# Substitutions in a nanobody against a DNA-binding response regulator

The target, a DNA-binding response regulator from Acetobacteraceae: MTSGRHILLVEDESAIADLICTALEASDLRVTACAGVQPALETVELGPIALAIVDLSLPDGPPDRLIARLKAGGVPLIAISGDPAGLAALAPIPTLEKPFRIRALMDLVHTTLDGAAG

The starting nanobody: EVQLVESGGGLVQPGGSLRLSCAASGFNIRISLNSWVRQAPGKGLEWIGRIDFRGITEYNPSLKSLVTISRDNSKNTLYLQMNSLRAEDTATYYCAKEELAVLPGGPGPGGIEYWGQGTTVTVSS

Folding the sequences together gives this model.
């Protein structure tokens, strides 16, 4: 039971968000899914986030403000995108380029959480 | 270890019905993309259909009227209901675990990862 480990997912495509949420919940992680930068920023202010998974392609614009806020709060990040140029600019943040297997994301989540815990 | 064990095959008369089961272990079928495939004697593999993590099914158009895929997440078991069986439905039936992927168009298949041993259905003419 890891009820204190809360994942923020920022993804505007609902079918993708549903898949990722289902996978995270199957690993006993709590997840809040936001479809844009502004609801994600609001979620960050409500309580501690153990890890944020952020899609770089969002309807309300690039997530620069959100990424800066997460970094300032010491929140580990994983970025996902279909555009490799945007991912390259984020090093050394862990990244995944679409298309990716859900297993690859879950491996990265666990690695990132284990590193943050220890 | 991941295992998929099909059961429920056997001899059935033409026009009959049969429900196959696939007991999964080593993974949670609710976060998987699972499919049924069959192979008639001397033929290649024929995809029957799949069920995704949301419970949404997709079927081979040529078989759509004859089959229904379902699952019971509490039993970690996948099912294939077959109706109005014909001699040409004689085959070994396999369940498979497909990887789920995030594709440009949304969630989708990432390739078949594991296969079951198969269960044989014979429809006597």
């Amino acid at each position: 039971m890891t009820s204190g480990r809360h994942i923020l997912l920022v993804e505007d495509e609902s079918a993708i968000a549903d898949l990722i949420c289902t996978a995270l919940e199957a690993s006993d992680l709590r997840v809040t899914a936001c479809a844009g930068v502004q609801p994600a920023l609001e979620t960050v202010e409500l309580g501690p986030i153990a890890l944020a998974i952020v899609d770089l392609s969002l309807p309300d614009g690039p997530p620069d403000r959100l990424i800066a806020r997460l970094k300032a709060g010491g929140v580990p990040l994983i970025a996902i995108s279909g555009d490799p140029a945007g991912l390259a600019a984020l090093a050394p943040i862990p990244t995944l380029e679409k298309p990716f297997r859900i297993r690859a994301l879950m491996d990265l989540v666990h690695t990132t959480l284990d590193g943050a815990a220890g | 270890e991941v295992q998929l064990v099909e059961s429920g095959g056997g001899l059935v008369q033409p026009g009959g019905s049969l429900r196959l089961s696939c007991a999964a272990s080593g993974f949670n079928i609710r976060i998987s993309l699972n499919s049924w495939v069959r192979q008639a004697p001397g033929k290649g593999l024929e995809w029957i259909g799949r069920i995704d993590f949301r419970g949404i099914t997709e079927y081979n158009p040529s078989l759509k009227s004859l089959v229904t895929i379902s699952r019971d997440n509490s039993k970690n078991t996948l099912y294939l209901q077959m109706n109005s069986l014909r001699a040409e439905d004689t085959a070994t039936y396999y369940c498979a675990k497909e990887e789920l992927a995030v594709l440009p168009g949304g969630p989708g298949p990432g390739g078949i990862e594991y296969w079951g041993q198969g269960t044989t259905v014979t429809v006597s003419s």

The site comprised a helical face of the target, from A15 to A26, and a neighbouring stretch from K98 to R103. Nanobody residues I31 in CDR1 and F53 in CDR2 lay against the helix. CDR3 reached both regions, pairing its backbone with target F100 and I102 and forming salt bridges with target R101 and R103.

Residues are numbered sequentially along each chain, not by an antibody scheme. All structures and binding outcomes came from computed models of the complex, not from measurement. Each variant was built on the best design so far, the incumbent, and compared with it.

1. A101V, in CDR3, was predicted to stabilize the complex. The alanine had only grazed the target, whereas valine rested against target P99. Nanobody I31 also gained contact with target A23, and P104 with target K98. The larger side chain probably filled spare room and helped seat the loop. This variant became the incumbent.

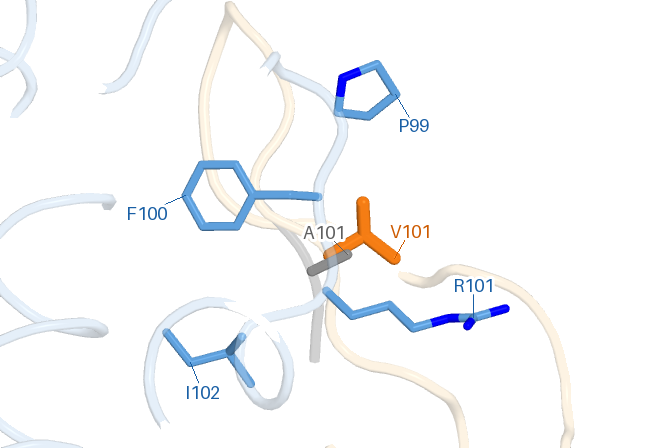
A101V beside target P99, F100, R101 and I102, with the old side chain gray, the new one orange and target residues blue. Throughout, dashed lines are the polar contacts of just the one model drawn; a bond that most other predictions lack is treated as absent in the text.

2. R30F+F53K+L100F, spanning all three CDRs, greatly reduced predicted binding. In the incumbent, R30 had touched target T22, F53 had covered D18 and L19, and L100 had met L19 and I102. The variant could not be placed reliably on the target. Putting a charge near target L19 may have hurt, but no single substitution could be blamed.

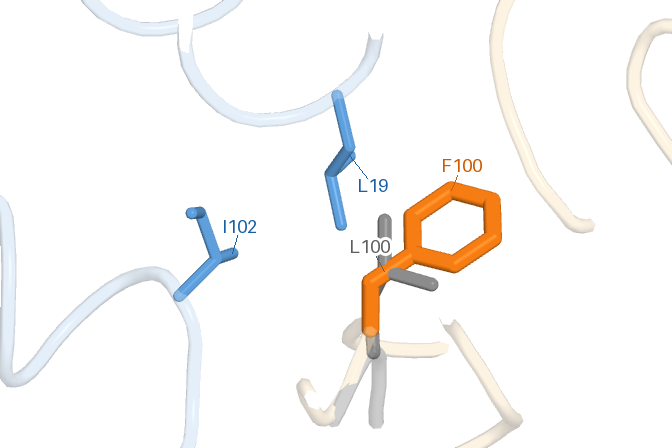
L100F with target L19 and I102.

3. With I31L+F53I+P104A, again one substitution per CDR, the modelled interaction got weaker. Along the target helix, residue 31 traded T22 for A26 and residue 53 traded D18 for T22. Alanine at 104 only skimmed target K98, where proline had sat firmly. All the new side chains were nonpolar, so altered shape was a likelier cause than polarity.

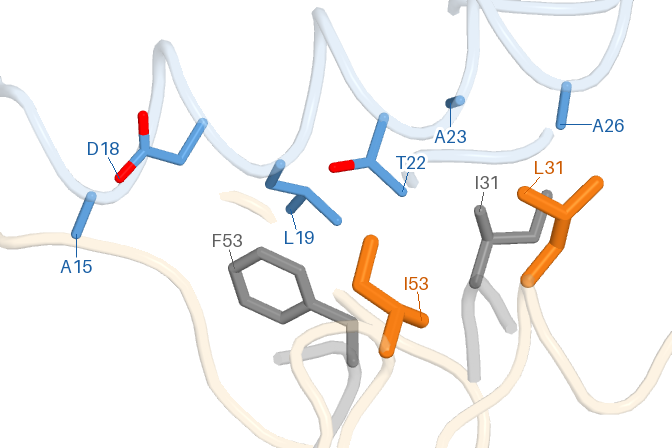
I31L+F53I with target A15, D18, L19, T22, A23 and A26.

4. L100Y, in CDR3, left predicted binding about the same. Like leucine, tyrosine lay against target L19 and I102 and kept the main-chain hydrogen bond to I102. The ring apparently fitted without adding anything useful, and the incumbent kept its leucine.

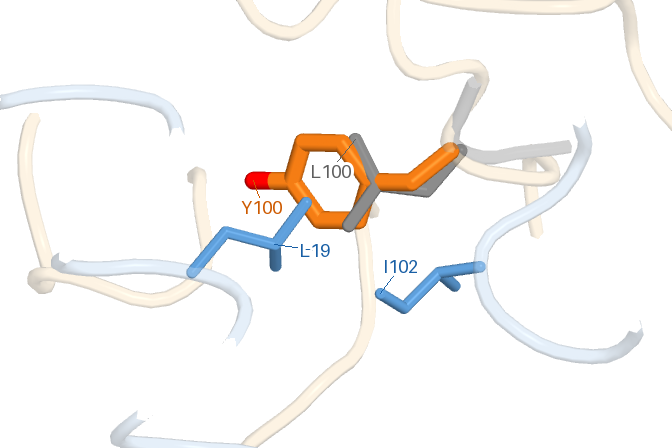
L100Y with target L19 and I102.

5. I31V, in CDR1, improved predicted binding. Valine preserved the contacts with target T22 and A23, while neighbouring nanobody R30 gained a salt bridge to target E25. Trimming a carbon may have let CDR1 settle where those charges could pair. The substitution was carried forward alongside A101V.

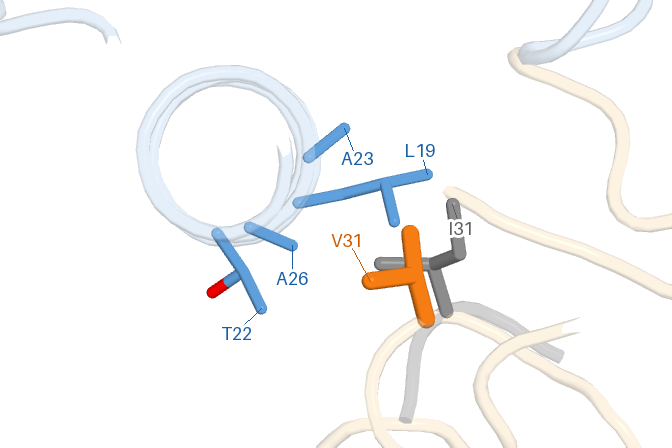
I31V with target L19, T22, A23 and A26.

6. V31Y, at the same position, was predicted to destabilize the complex severely. Tyrosine reached target A26 as well as T22 and A23, but the bridge from R30 to target E25 disappeared, as did a contact between nanobody L103 and target P99. The bulky ring plausibly shifted the nanobody, costing more than its extra reach earned.

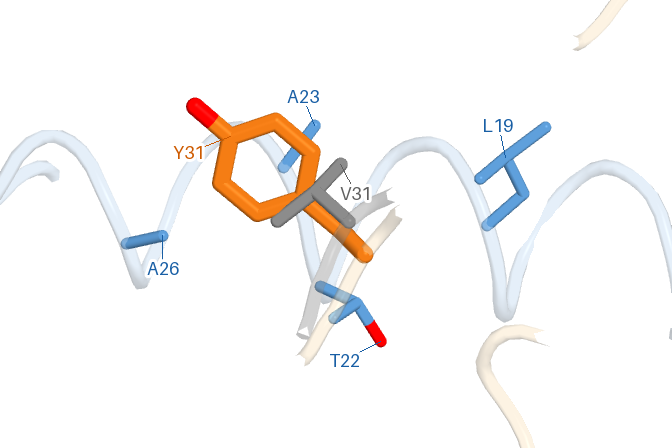
V31Y with target L19, T22, A23 and A26.

7. L100Y, now on the incumbent carrying V31, again made no real difference to predicted binding. Its contacts with target L19 and I102 matched those of leucine. Elsewhere, F53 gained target T22 while L103 lost target P99, changes that may have offset each other. The incumbent stood.

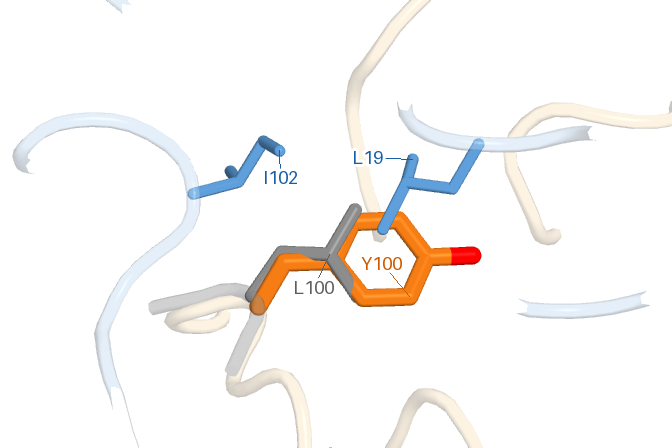
L100Y with target L19 and I102.

8. With V101I, in CDR3, the modelled interaction was essentially unchanged. Isoleucine leaned on target F100 and R101 instead of P99. Either branched nonpolar side chain seemed able to find a resting place along this target loop, and valine was retained.

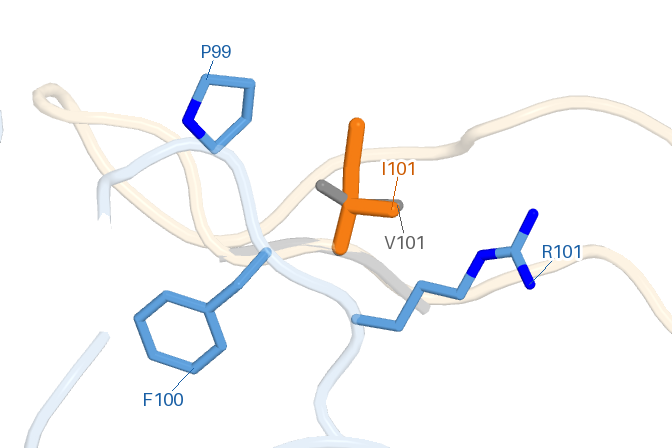
V101I with target P99, F100 and R101.

9. L100K made the modelled interaction far weaker. Leucine had covered target L19 and I102, and with lysine no dependable binding arrangement emerged. A charged group is costly to bury between hydrocarbon side chains, which could explain why this position accepted tyrosine but not lysine.

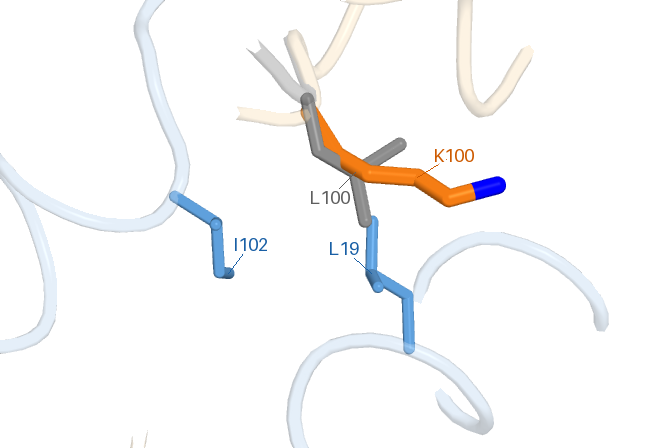
L100K with target L19 and I102.

10. L100V+P104Y+G106I, all in CDR3, sharply reduced predicted binding. Previously, L100 had engaged target L19 and I102, P104 had met K98, and G106 had brushed I16. The variant's placement was too uncertain to assign new contacts. Shorter reach at 100, or a loop reshaped by losing proline and glycine, might have been responsible.

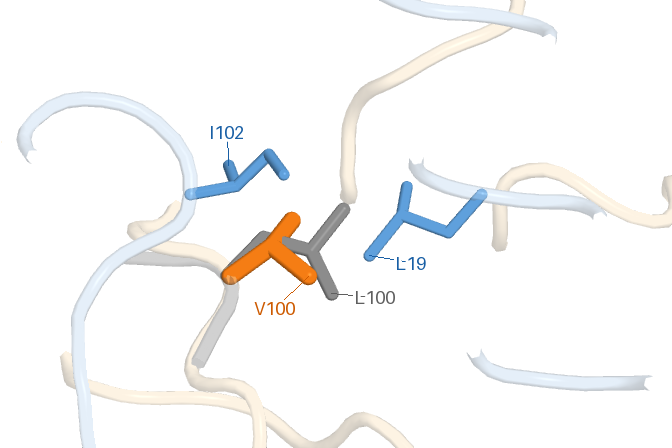
L100V with target L19 and I102.

11. V102D, in CDR3, was predicted to destabilize the complex greatly. Valine had nestled against target I16 and F100, with its backbone hydrogen-bonded to F100. The aspartate variant had no well-defined bound position, probably because a carboxylate would have to shed water in a nonpolar patch.

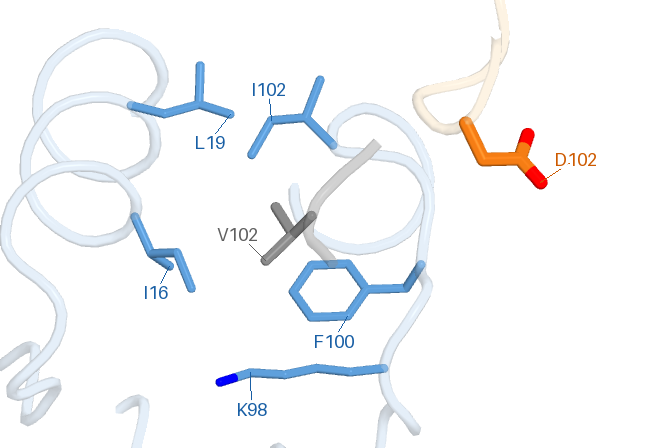
V102D laid onto the earlier design's pose, with target I16, L19, K98, F100 and I102.

12. For R30Q+V102F+Y114L, predicted binding fell steeply, and the model gave no trustworthy placement. Glutamine removed the CDR1 charge that had paired with target E25, and phenylalanine may have crowded the space valine had occupied beside target I16 and F100. Y114 in CDR3 had made no lasting target contact, though it could have supported the loop. These effects could not be separated.

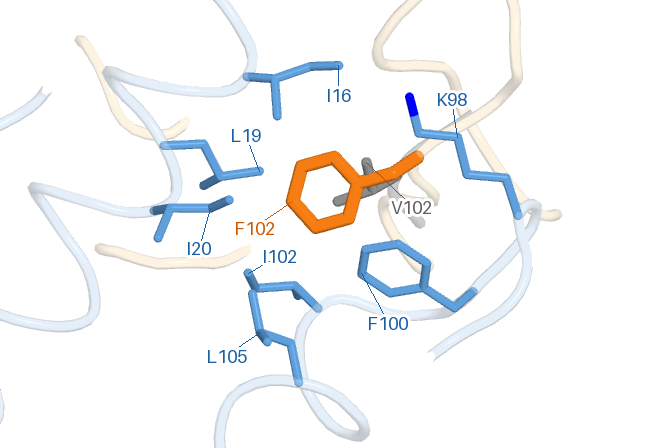
V102F with target I16, L19, I20, K98, F100, I102 and L105.

13. P104D, in CDR3, left the modelled interaction about as strong as before. Proline had pressed against target K98, whereas aspartate only brushed E13, I16, G82 and K98. No salt bridge appeared despite the nearby lysine. The proline therefore seemed dispensable, but it stayed in the incumbent.

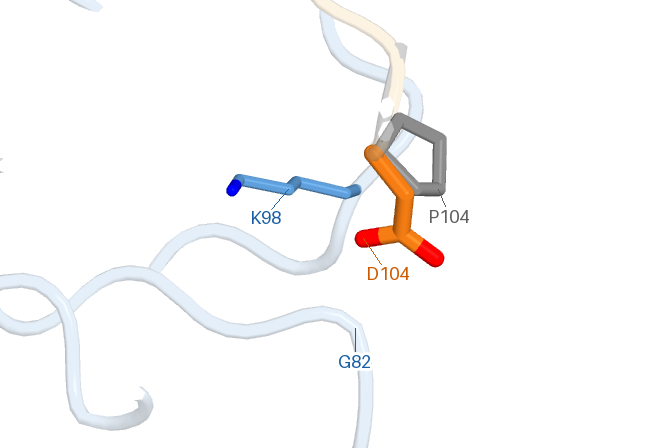
P104D with target G82 and K98.

14. L100Y+G105N+P107I, all in CDR3, made the modelled interaction stronger. Y100 kept leucine's contacts with target L19 and I102. N105 lightly touched target I16 as well as E13, and I107 covered target A15, I16 and L19, as proline had. Elsewhere, F53 gained target T22, V102 gained target K98, and E99 formed a hydrogen bond to the backbone of target R103, while L103 lost target P99. Because L100Y alone had been neutral, the gain probably required one or both of the other substitutions, perhaps through a better fit of the loop against the helix. All three were carried forward.

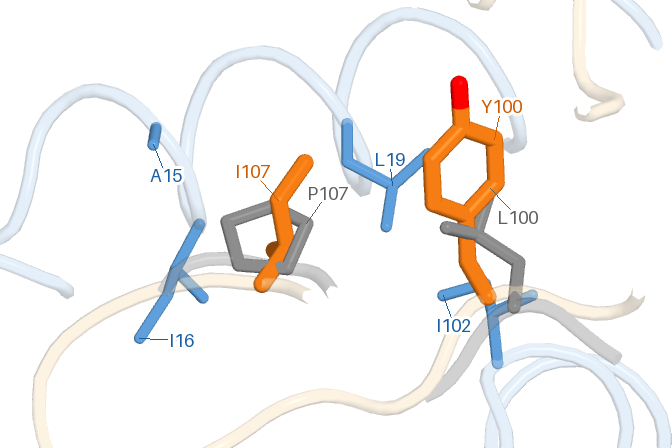
L100Y+P107I with target A15, I16, L19 and I102.

15. F53N, in CDR2, greatly reduced predicted binding. The phenyl ring had spread across target D18, L19 and T22, but asparagine scarcely reached D18 and L19. The salt bridges from R30 to target E25 and from R54 to target D18 also vanished. Nanobody K97 was no longer near the like-charged target R103, but any relief was evidently outweighed. The ring's broad surface probably helped hold CDR1 and CDR2 against the helix.

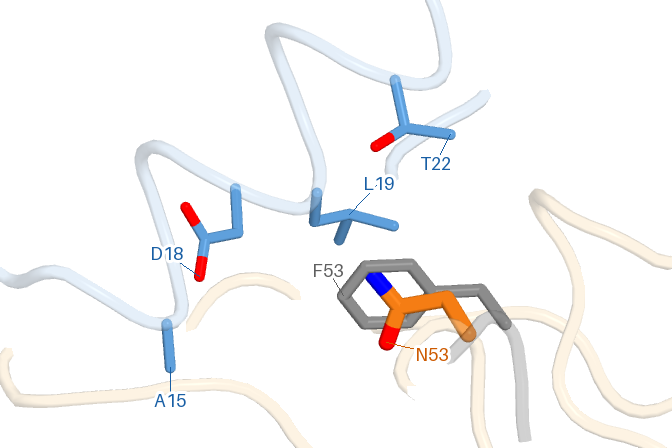
F53N with target A15, D18, L19 and T22.

The best design overall was variant 14, carrying I31V+L100Y+A101V+G105N+P107I. Its predicted binding was much improved over the start, and its interface was modelled with moderate confidence.

Its sequence: EVQLVESGGGLVQPGGSLRLSCAASGFNIRVSLNSWVRQAPGKGLEWIGRIDFRGITEYNPSLKSLVTISRDNSKNTLYLQMNSLRAEDTATYYCAKEEYVVLPNGIGPGGIEYWGQGTTVTVSS

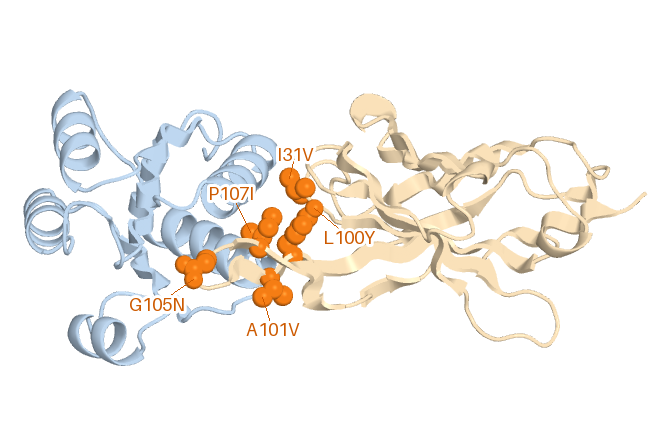
The final complex, with the target pale blue, the nanobody pale orange and side chains that differ from the start as orange spheres.

Against this target, the predictions favored a largely hydrophobic CDR3 whose backbone paired with target F100 and I102. Nanobody position 100 accepted leucine or tyrosine, 101 did better with valine or isoleucine than with alanine, and valine suited 102. Position 107 covered target A15, I16 and L19, though isoleucine there was tested only in combination. Farther along the target helix, the models preferred a compact valine at nanobody 31 and a broad phenylalanine at 53.

Around this core, the favored design matched charges, with nanobody R30 and R54 facing target E25 and D18, and nanobody E99 and E113 meeting the basic patch of target R101 and R103. The predictions argued against placing charge within the core, as with lysine at nanobody 100 or aspartate at 102, against a bulky ring at 31, and against a small polar side chain at 53.